Design review: a nanobody against an Spx/MgsR family protein

The target was an Spx/MgsR family RNA polymerase-binding regulatory protein from the PVC group of bacteria, or possibly one domain of it.

Target sequence: MDSTLYVIDHCTTCKKGVEFLKVHNIGYKKVSLKEKAPTLLELSSMLEFVKGDVKKLFNTSGLLYKEMNLKDKLMSMSQDEKLILLSREGMLVKRPFLLTKKGGLVGFKEKEWSSLLQSLLK

Starting nanobody: QVQLQESGGGLVQPGGSLRLSCAASGSNFKFVEVGWYRQAPGKQREQVATIIVGVYEKYADSVKGRFTISRDNAKNTVYLQMNSLKPEDTAVYYCNAVRLISRGIDEESWGQGTQVTVSS

Folding the sequences together gives this model.
Amino acid sequence: MDSTLYVIDHCTTCKKGVEFLKVHNIGYKKVSLKEKAPTLLELSSMLEFVKGDVKKLFNTSGLLYKEMNLKDKLMSMSQDEKLILLSREGMLVKRPFLLTKKGGLVGFKEKEWSSLLQSLLK
Amino acid sequence: QVQLQESGGGLVQPGGSLRLSCAASGSNFKFVEVGWYRQAPGKQREQVATIIVGVYEKYADSVKGRFTISRDNAKNTVYLQMNSLKPEDTAVYYCNAVRLISRGIDEESWGQGTQVTVSS
């Protein structure tokens, strides 16, 4: 029903996403990825919105991703295992992570966010 | 259906070590998460150490560097090596395992718990 935005404090791209929603008066629930990762169902929905490209759901530039050497390990994991991993460790999730009734987006790109906004307002 | 049996708890002095074991029995399952939680009197159960999808060992900040989780797949057993124990580690320690039932649905199993007491 309502939009949900997963973020990390002190994240500049997350701040851009928050500001975008506020300027356009879009109601949303803000969730800290440090406290709670998206659920398996939320991750499955987002996977559809990114057209099955599960790598887009990962924070590939993040410290934890690099420390775990996930670039190599992901090649041997199933899609379900990748989603389970993301659901258990929010610091691996690409942020901001926005779910709405009209679609979902990972990372902040103004064109994509503007297109989704048009869908939400219509 | 999945049964988890903990062992290895006991009384130990501060600075000492204990090794907990958790044996899984029942159907052969591929667990997507296995590990240890603990609960001290009057507190909520908290995660201590888990192995997630075979690639990520997640530890609570309070135990990093002192505790090590490992598993022996041939014996369906998960271990928690606890070193440099502190009075704050006193708790009932529970084994936890999660298996995937179907897409998007998992099932948790819990052991009965084993008491760890760290006292001078």

Numbering is sequential along each chain, without an antibody scheme. The site was mostly helical, with the target's hydrophobic Met68, Met77, Ile84 and Leu85 set among its charged Asp80, Glu81, Arg88 and Glu89. Every structure and binding outcome described here was computed, and none was measured.

All mutations were in the nanobody. Each variant was built on and compared with the current lead, initially the starting design.

1. The mutation p.Glu57Pro replaced a CDR2 residue that made no stable contact with the target. Predicted affinity decreased sharply, and the complex could not be modelled reliably. The contacts do not explain this, though proline may have constrained the backbone between the interface residues Tyr56 and Lys58.

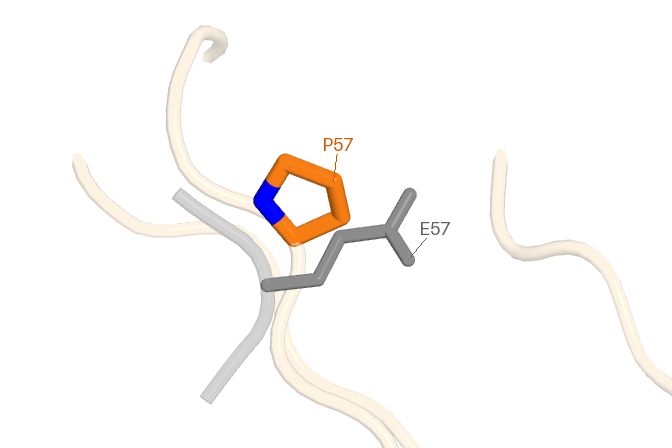
The p.Glu57Pro site, with the old side chain gray and the new one orange; target residues, blue in these close-ups, are too distant to appear. The close-ups each come from a single predicted structure, whose polar contacts are dashed; the description keeps to bonds found in a majority of the models.

2. In CDR2, p.Tyr56His changed a ring that lay against target Leu64, Met68, Leu85 and Glu89 and hydrogen-bonded to Glu89. The result was a decrease in predicted affinity. Histidine kept the hydrogen bond but lost Leu64, suggesting that a smaller, more polar ring covered this hydrophobic patch less well.

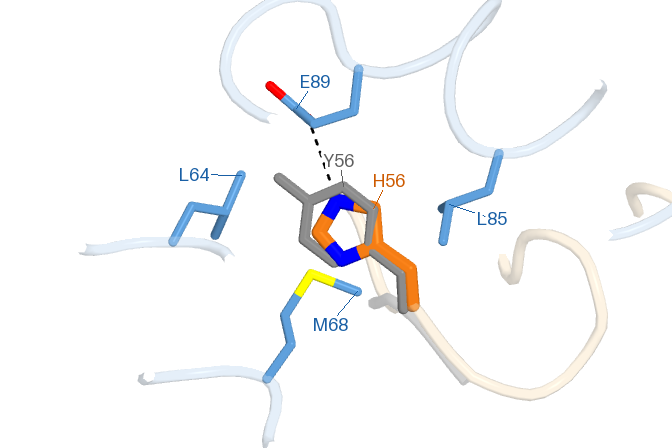
The p.Tyr56His mutation beside target Leu64, Met68, Leu85 and Glu89.

3. This variant combined p.Val32Tyr and p.Glu33Asp in CDR1 with p.Val55Leu and p.Lys58Asp in CDR2. Val32 had touched target Ile84, and Val55 target Lys73 and Met77. Glu33 had formed a salt bridge with target Arg88, while Lys58 bridged to Glu89 and hydrogen-bonded to the Arg88 backbone. Predicted affinity decreased greatly, leaving no dependable binding mode. Aspartate facing Glu89 may have been repelled, but no mutation was isolated.

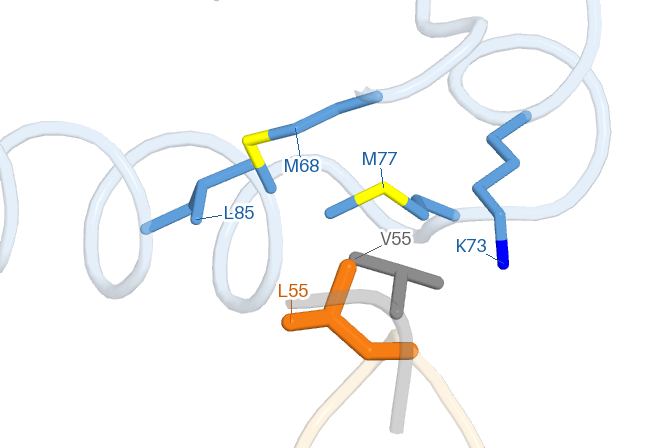
The p.Val55Leu mutation near target Met68, Lys73, Met77 and Leu85.

4. Here p.Tyr56Arg and p.Lys58Ser replaced the partners of target Glu89, and p.Leu100Phe changed a CDR3 residue resting on target Asp80 and Ile84. A large decrease in predicted affinity followed, with the nanobody's placement uncertain. Losing both the aromatic ring and the lysine's charge was a plausible cause.

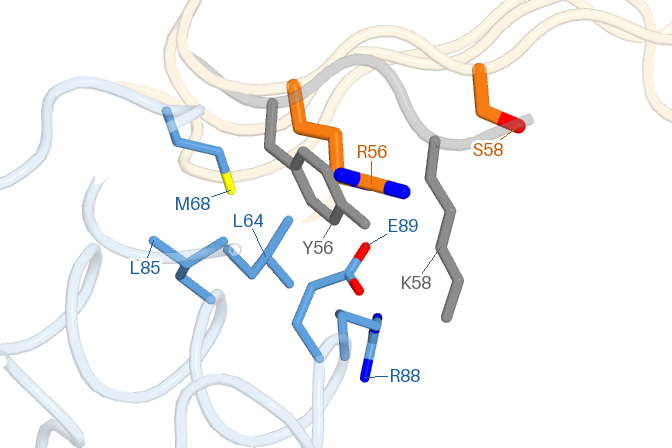
The p.Tyr56Arg and p.Lys58Ser mutations with target Met68, Leu85, Arg88 and Glu89.

5. The mutations p.Val32Leu, p.Ile52Phe and p.Leu100Gly altered hydrophobic contacts in each CDR: Val32 with target Ile84, Ile52 with Leu85 and Arg88, and Leu100 with Asp80 and Ile84. Predicted affinity decreased steeply, and no credible complex emerged. The larger residues may have crowded the target helix while glycine left a gap.

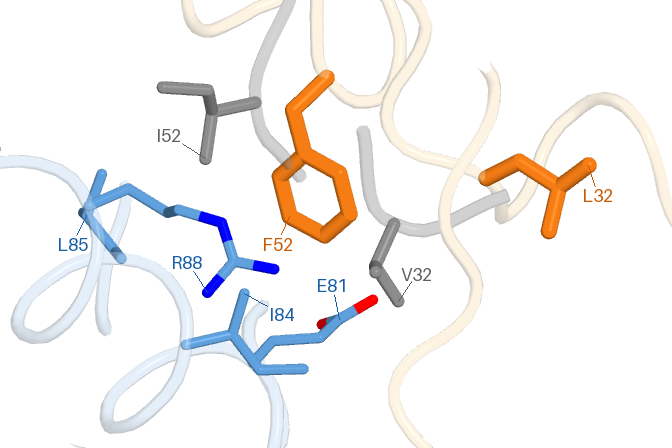
The p.Ile52Phe and p.Val32Leu mutations, laid onto the earlier design's pose, near target Glu81, Ile84, Leu85 and Arg88.

6. On its own, p.Leu100Asn put an amide in place of the leucine touching target Asp80 and Ile84. Predicted affinity decreased. Asparagine made no lasting contact, probably because a polar group was a poor partner for Ile84.

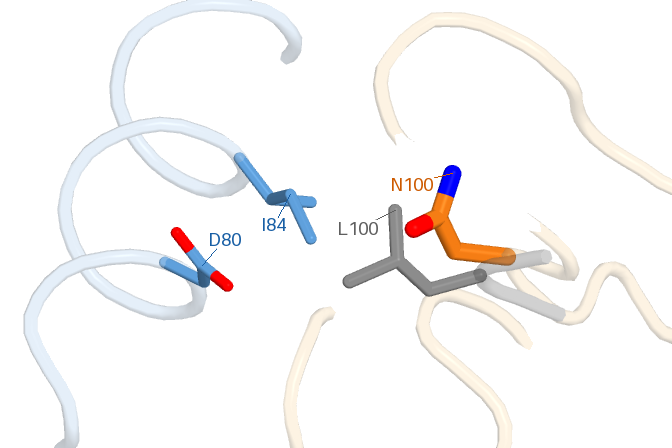
The p.Leu100Asn mutation beside target Asp80 and Ile84.

7. Together, p.Glu33Tyr, p.Tyr56Arg and p.Lys58Arg changed the acid paired with target Arg88, the ring over Met68 and Leu85, and the base paired with Glu89. The decrease in predicted affinity was large, and the docking was unreliable. Position 58 stayed positive, so the missing acid or ring may have mattered more.

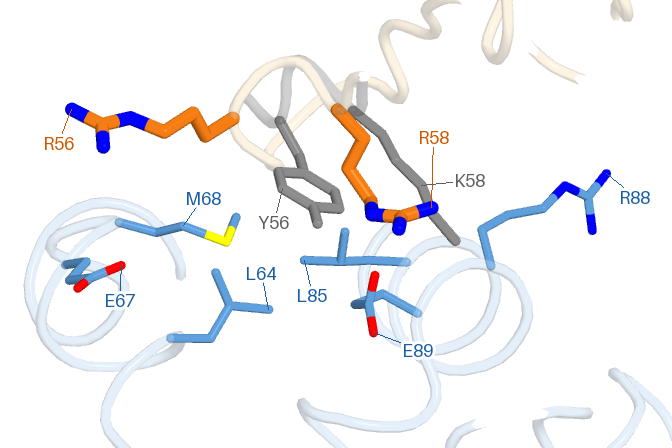
The p.Tyr56Arg and p.Lys58Arg mutations, laid onto the earlier design's pose, near target Met68, Leu85, Arg88 and Glu89.

8. With p.Val32Leu, p.Ile52Met and p.Gly104Ser, this variant changed the residues against target Ile84, Leu85 and Arg88, plus a CDR3 glycine that grazed target Leu40. Predicted affinity decreased heavily, with no trustworthy structure of the complex. As in variant 5, short branched residues at 32 and 52 may have fitted best, though the effects could not be separated.

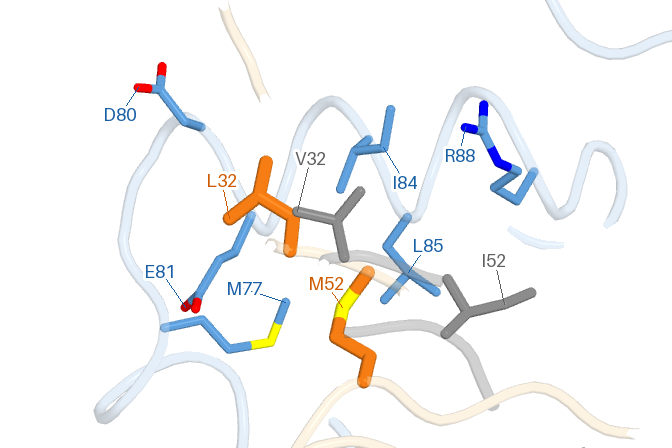
The p.Ile52Met and p.Val32Leu mutations near target Glu81, Ile84, Leu85 and Arg88.

9. The mutations p.Glu33Asp and p.Asp106Gly affected both acids bridging to target Arg88, while p.Val53Ile enlarged a CDR2 residue touching target Glu81, Ile84 and Leu85. Predicted affinity showed a large decrease, and the binding mode was unresolved. Shortening one acid and removing the other may have left Arg88 poorly paired.

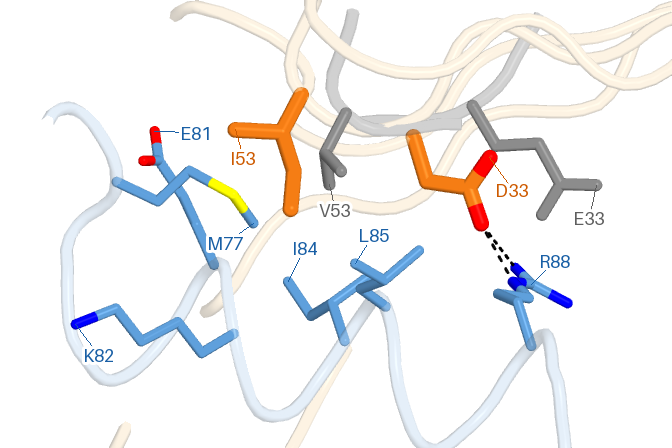
The p.Val53Ile and p.Glu33Asp mutations near target Glu81, Ile84, Leu85 and Arg88.

10. In CDR3, p.Asp106Glu lengthened an acid that formed a salt bridge with target Arg88. Predicted affinity increased, and this variant became the current lead. The bridge persisted, and the extra methylene probably let the carboxylate reach Arg88 more comfortably.

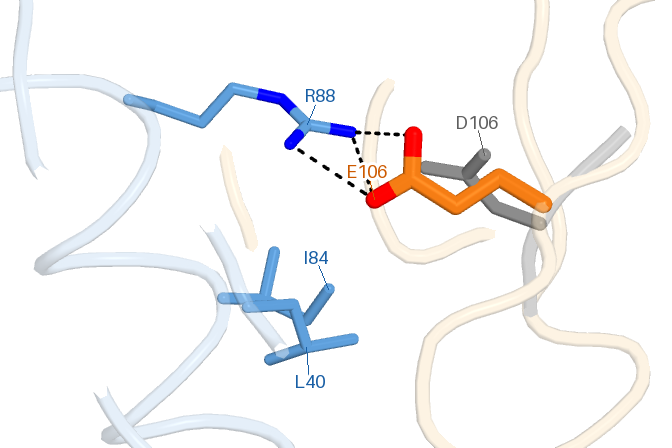
The p.Asp106Glu mutation with target Leu40, Ile84 and Arg88.

11. Next, p.Ile52Tyr placed an aromatic ring where isoleucine had met target Leu85 and Arg88. This brought a large decrease in predicted affinity. Tyrosine touched only Arg88, and the nanobody's Lys58 lost its hydrogen bond to the Arg88 backbone. The bulky ring probably could not settle against Leu85 and displaced CDR2.

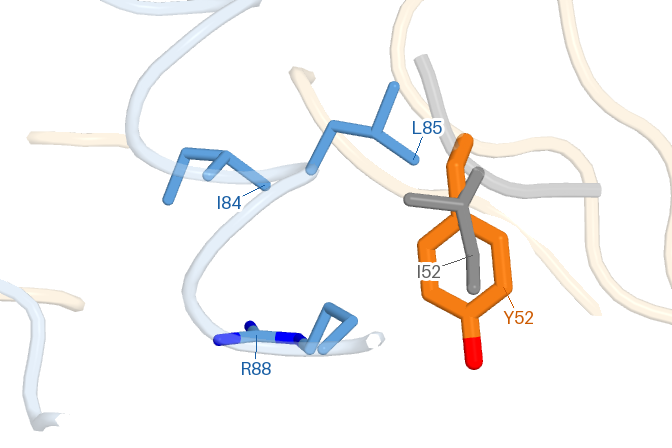
The p.Ile52Tyr mutation beside target Ile84, Leu85 and Arg88.

12. The mutation p.Tyr56Pro removed the ring that, in the current lead, covered target Met68 and Leu85 and hydrogen-bonded to Glu89. Predicted affinity decreased drastically, with no convincing placement on the target. Proline offered neither a broad face nor a hydrogen-bond donor, which likely made it costlier than histidine.

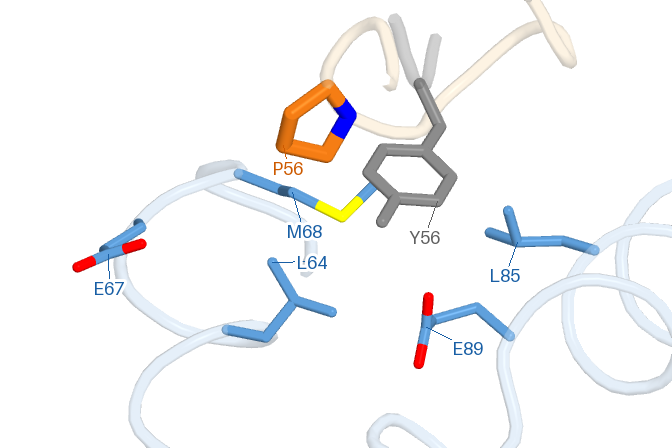
The p.Tyr56Pro mutation, laid onto the earlier design's pose, near target Met68, Leu85 and Glu89.

13. This variant carried p.Glu33Pro, p.Val55Ile and p.Arg103Lys. Glu33 had paired with target Arg88, Val55 had touched Lys73 and Met77, and Arg103 in CDR3 had bridged to Asp80. A major decrease in predicted affinity came with an uncertain complex. The other changes were conservative, making the loss of Glu33 the likeliest cause.

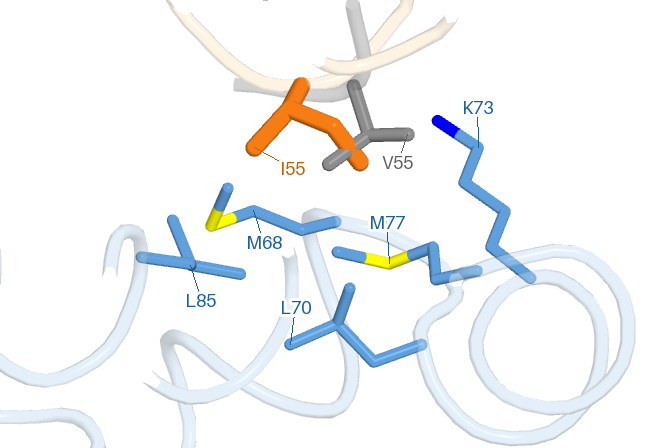
The p.Val55Ile mutation near target Met68, Lys73, Met77 and Leu85.

14. The mutations p.Val53Gly, p.Glu57Pro and p.Gly104Met came together. Val53 had touched target Met77, Glu81, Ile84 and Leu85, Glu57 had no stable partner, and Gly104 only brushed Leu40 and Leu41. Predicted affinity increased, and all were carried into the current lead. Met104 lay against target Leu41, while Gly53 and Pro57 just grazed Glu81 and Met68, respectively. The nanobody's Val32 gained target Asp80 and Glu81, and Ile52 gained Glu81, although Lys58 lost its hydrogen bond to the Arg88 backbone. Glycine may have let the loops settle closer while methionine added hydrophobic contact. No mutation could be credited alone, but the proline of variant 1 was tolerated in this setting.

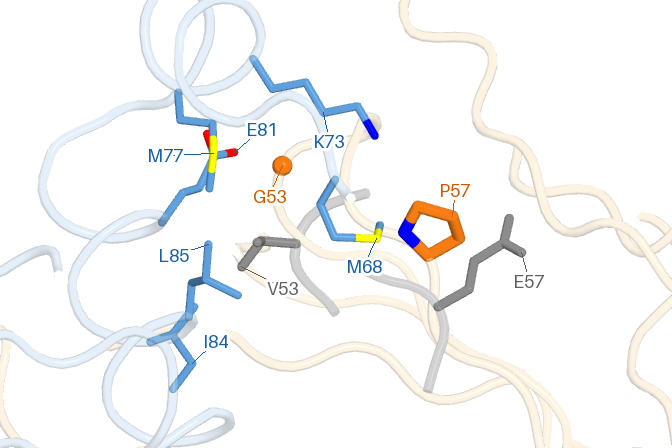
The p.Val53Gly and p.Glu57Pro mutations near target Met68, Glu81, Ile84 and Leu85.

15. By itself, p.Glu33Arg reversed the charge of the CDR1 residue bridging to target Arg88. Predicted affinity decreased severely, and no reliable complex was found. An attraction had presumably become a repulsion, consistent with the poor showing of every variant that replaced Glu33.

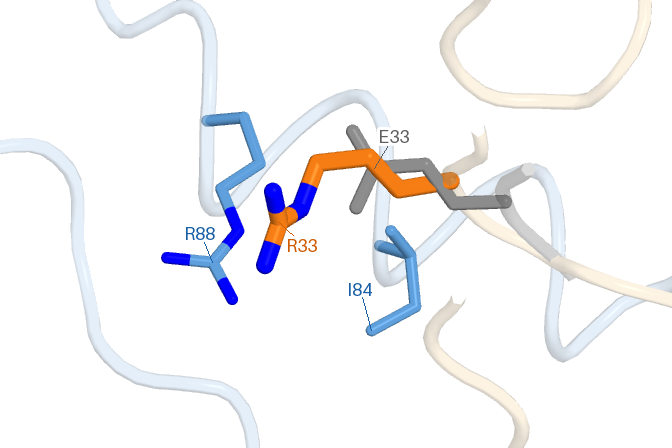
The p.Glu33Arg mutation beside target Ile84 and Arg88.

16. Here p.Phe31Ile in CDR1 joined p.Arg103Gly, p.Ile105Gln and p.Glu107Arg in CDR3. Phe31 had grazed target Glu81, Arg103 by now rested on Leu83 without its salt bridge, and the others had no stable contacts. An increase in predicted affinity made this the current lead. Ile31 still grazed target Glu81, Gly103 lightly touched Leu41, and Gln105 and Arg107 found no steady partners. Met104 gained target Leu40, while Ile52 lost Glu81. A more flexible CDR3 may have seated the methionine better, though no mutation was tested separately.

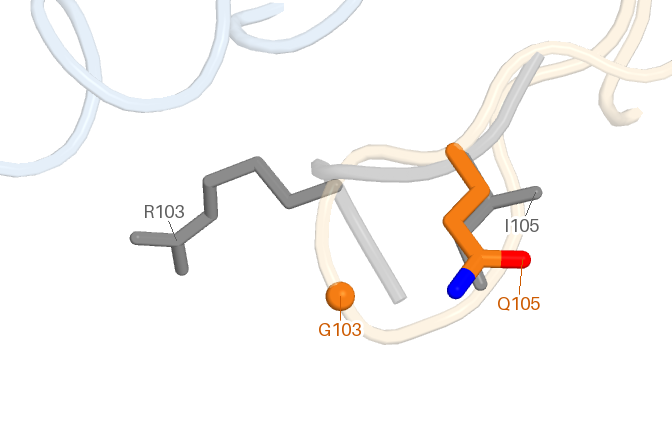
The p.Arg103Gly and p.Ile105Gln mutations, with the old binder laid onto the new pose and no target residue close enough to draw.

17. The mutation p.Ile31Pro changed a CDR1 residue in marginal contact with target Glu81. Predicted affinity decreased. Proline kept that light contact, but Val55 lost a backbone hydrogen bond to target Lys73, and Tyr56 lost target Leu70 and Leu92. A stiffer CDR1 may have shifted the neighbouring CDR2.

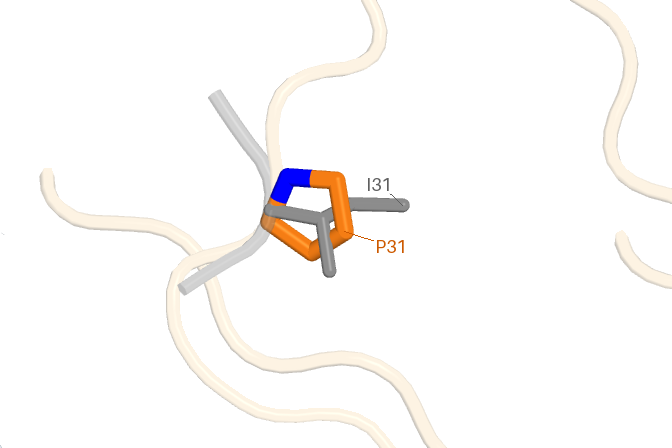
The p.Ile31Pro site, with no target residue close enough to draw.

Variant 16 was the best overall, with a confidently modelled interface and a large increase in predicted affinity over the start. It retained p.Phe31Ile, p.Val53Gly, p.Glu57Pro, p.Arg103Gly, p.Gly104Met, p.Ile105Gln, p.Asp106Glu and p.Glu107Arg.

Final nanobody: QVQLQESGGGLVQPGGSLRLSCAASGSNFKIVEVGWYRQAPGKQREQVATIIGGVYPKYADSVKGRFTISRDNAKNTVYLQMNSLKPEDTAVYYCNAVRLISGMQERESWGQGTQVTVSS

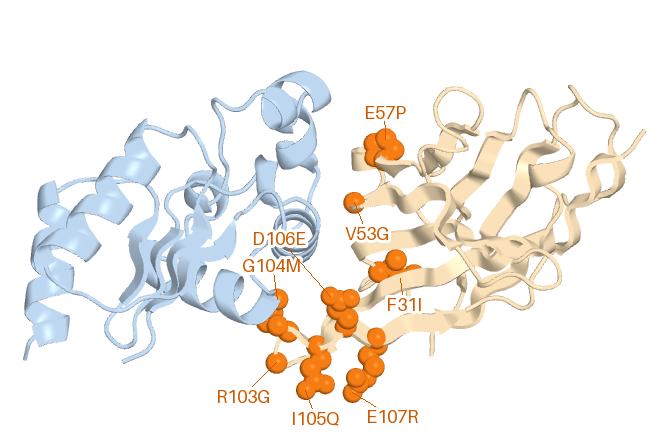
The whole final complex, with the target pale blue, the nanobody pale orange and side chains that differ from the start as orange spheres.

For this target, the predictions favored glutamates at nanobody positions 33 and 106 to pair with target Arg88. They favored tyrosine at 56, covering target Met68, Leu70, Leu85 and Leu92 and hydrogen-bonding to Glu89, and a compact isoleucine at 52 against Ile84, Leu85 and Arg88. Leucine at 100, beside target Asp80, was preferred to asparagine.

Less directly supported, because they were only changed in combinations, were Val32 against target Ile84, Val55 against Lys73 and Met77, Lys58 paired with Glu89, and Met104 against Leu40, Leu41 and Leu83, along with the glycines at 53 and 103.

The predictions argued against a positive charge at 33, a bulky ring at 52, a smaller side chain at 56 and proline at 31. Proline at 57 appeared acceptable only alongside other changes.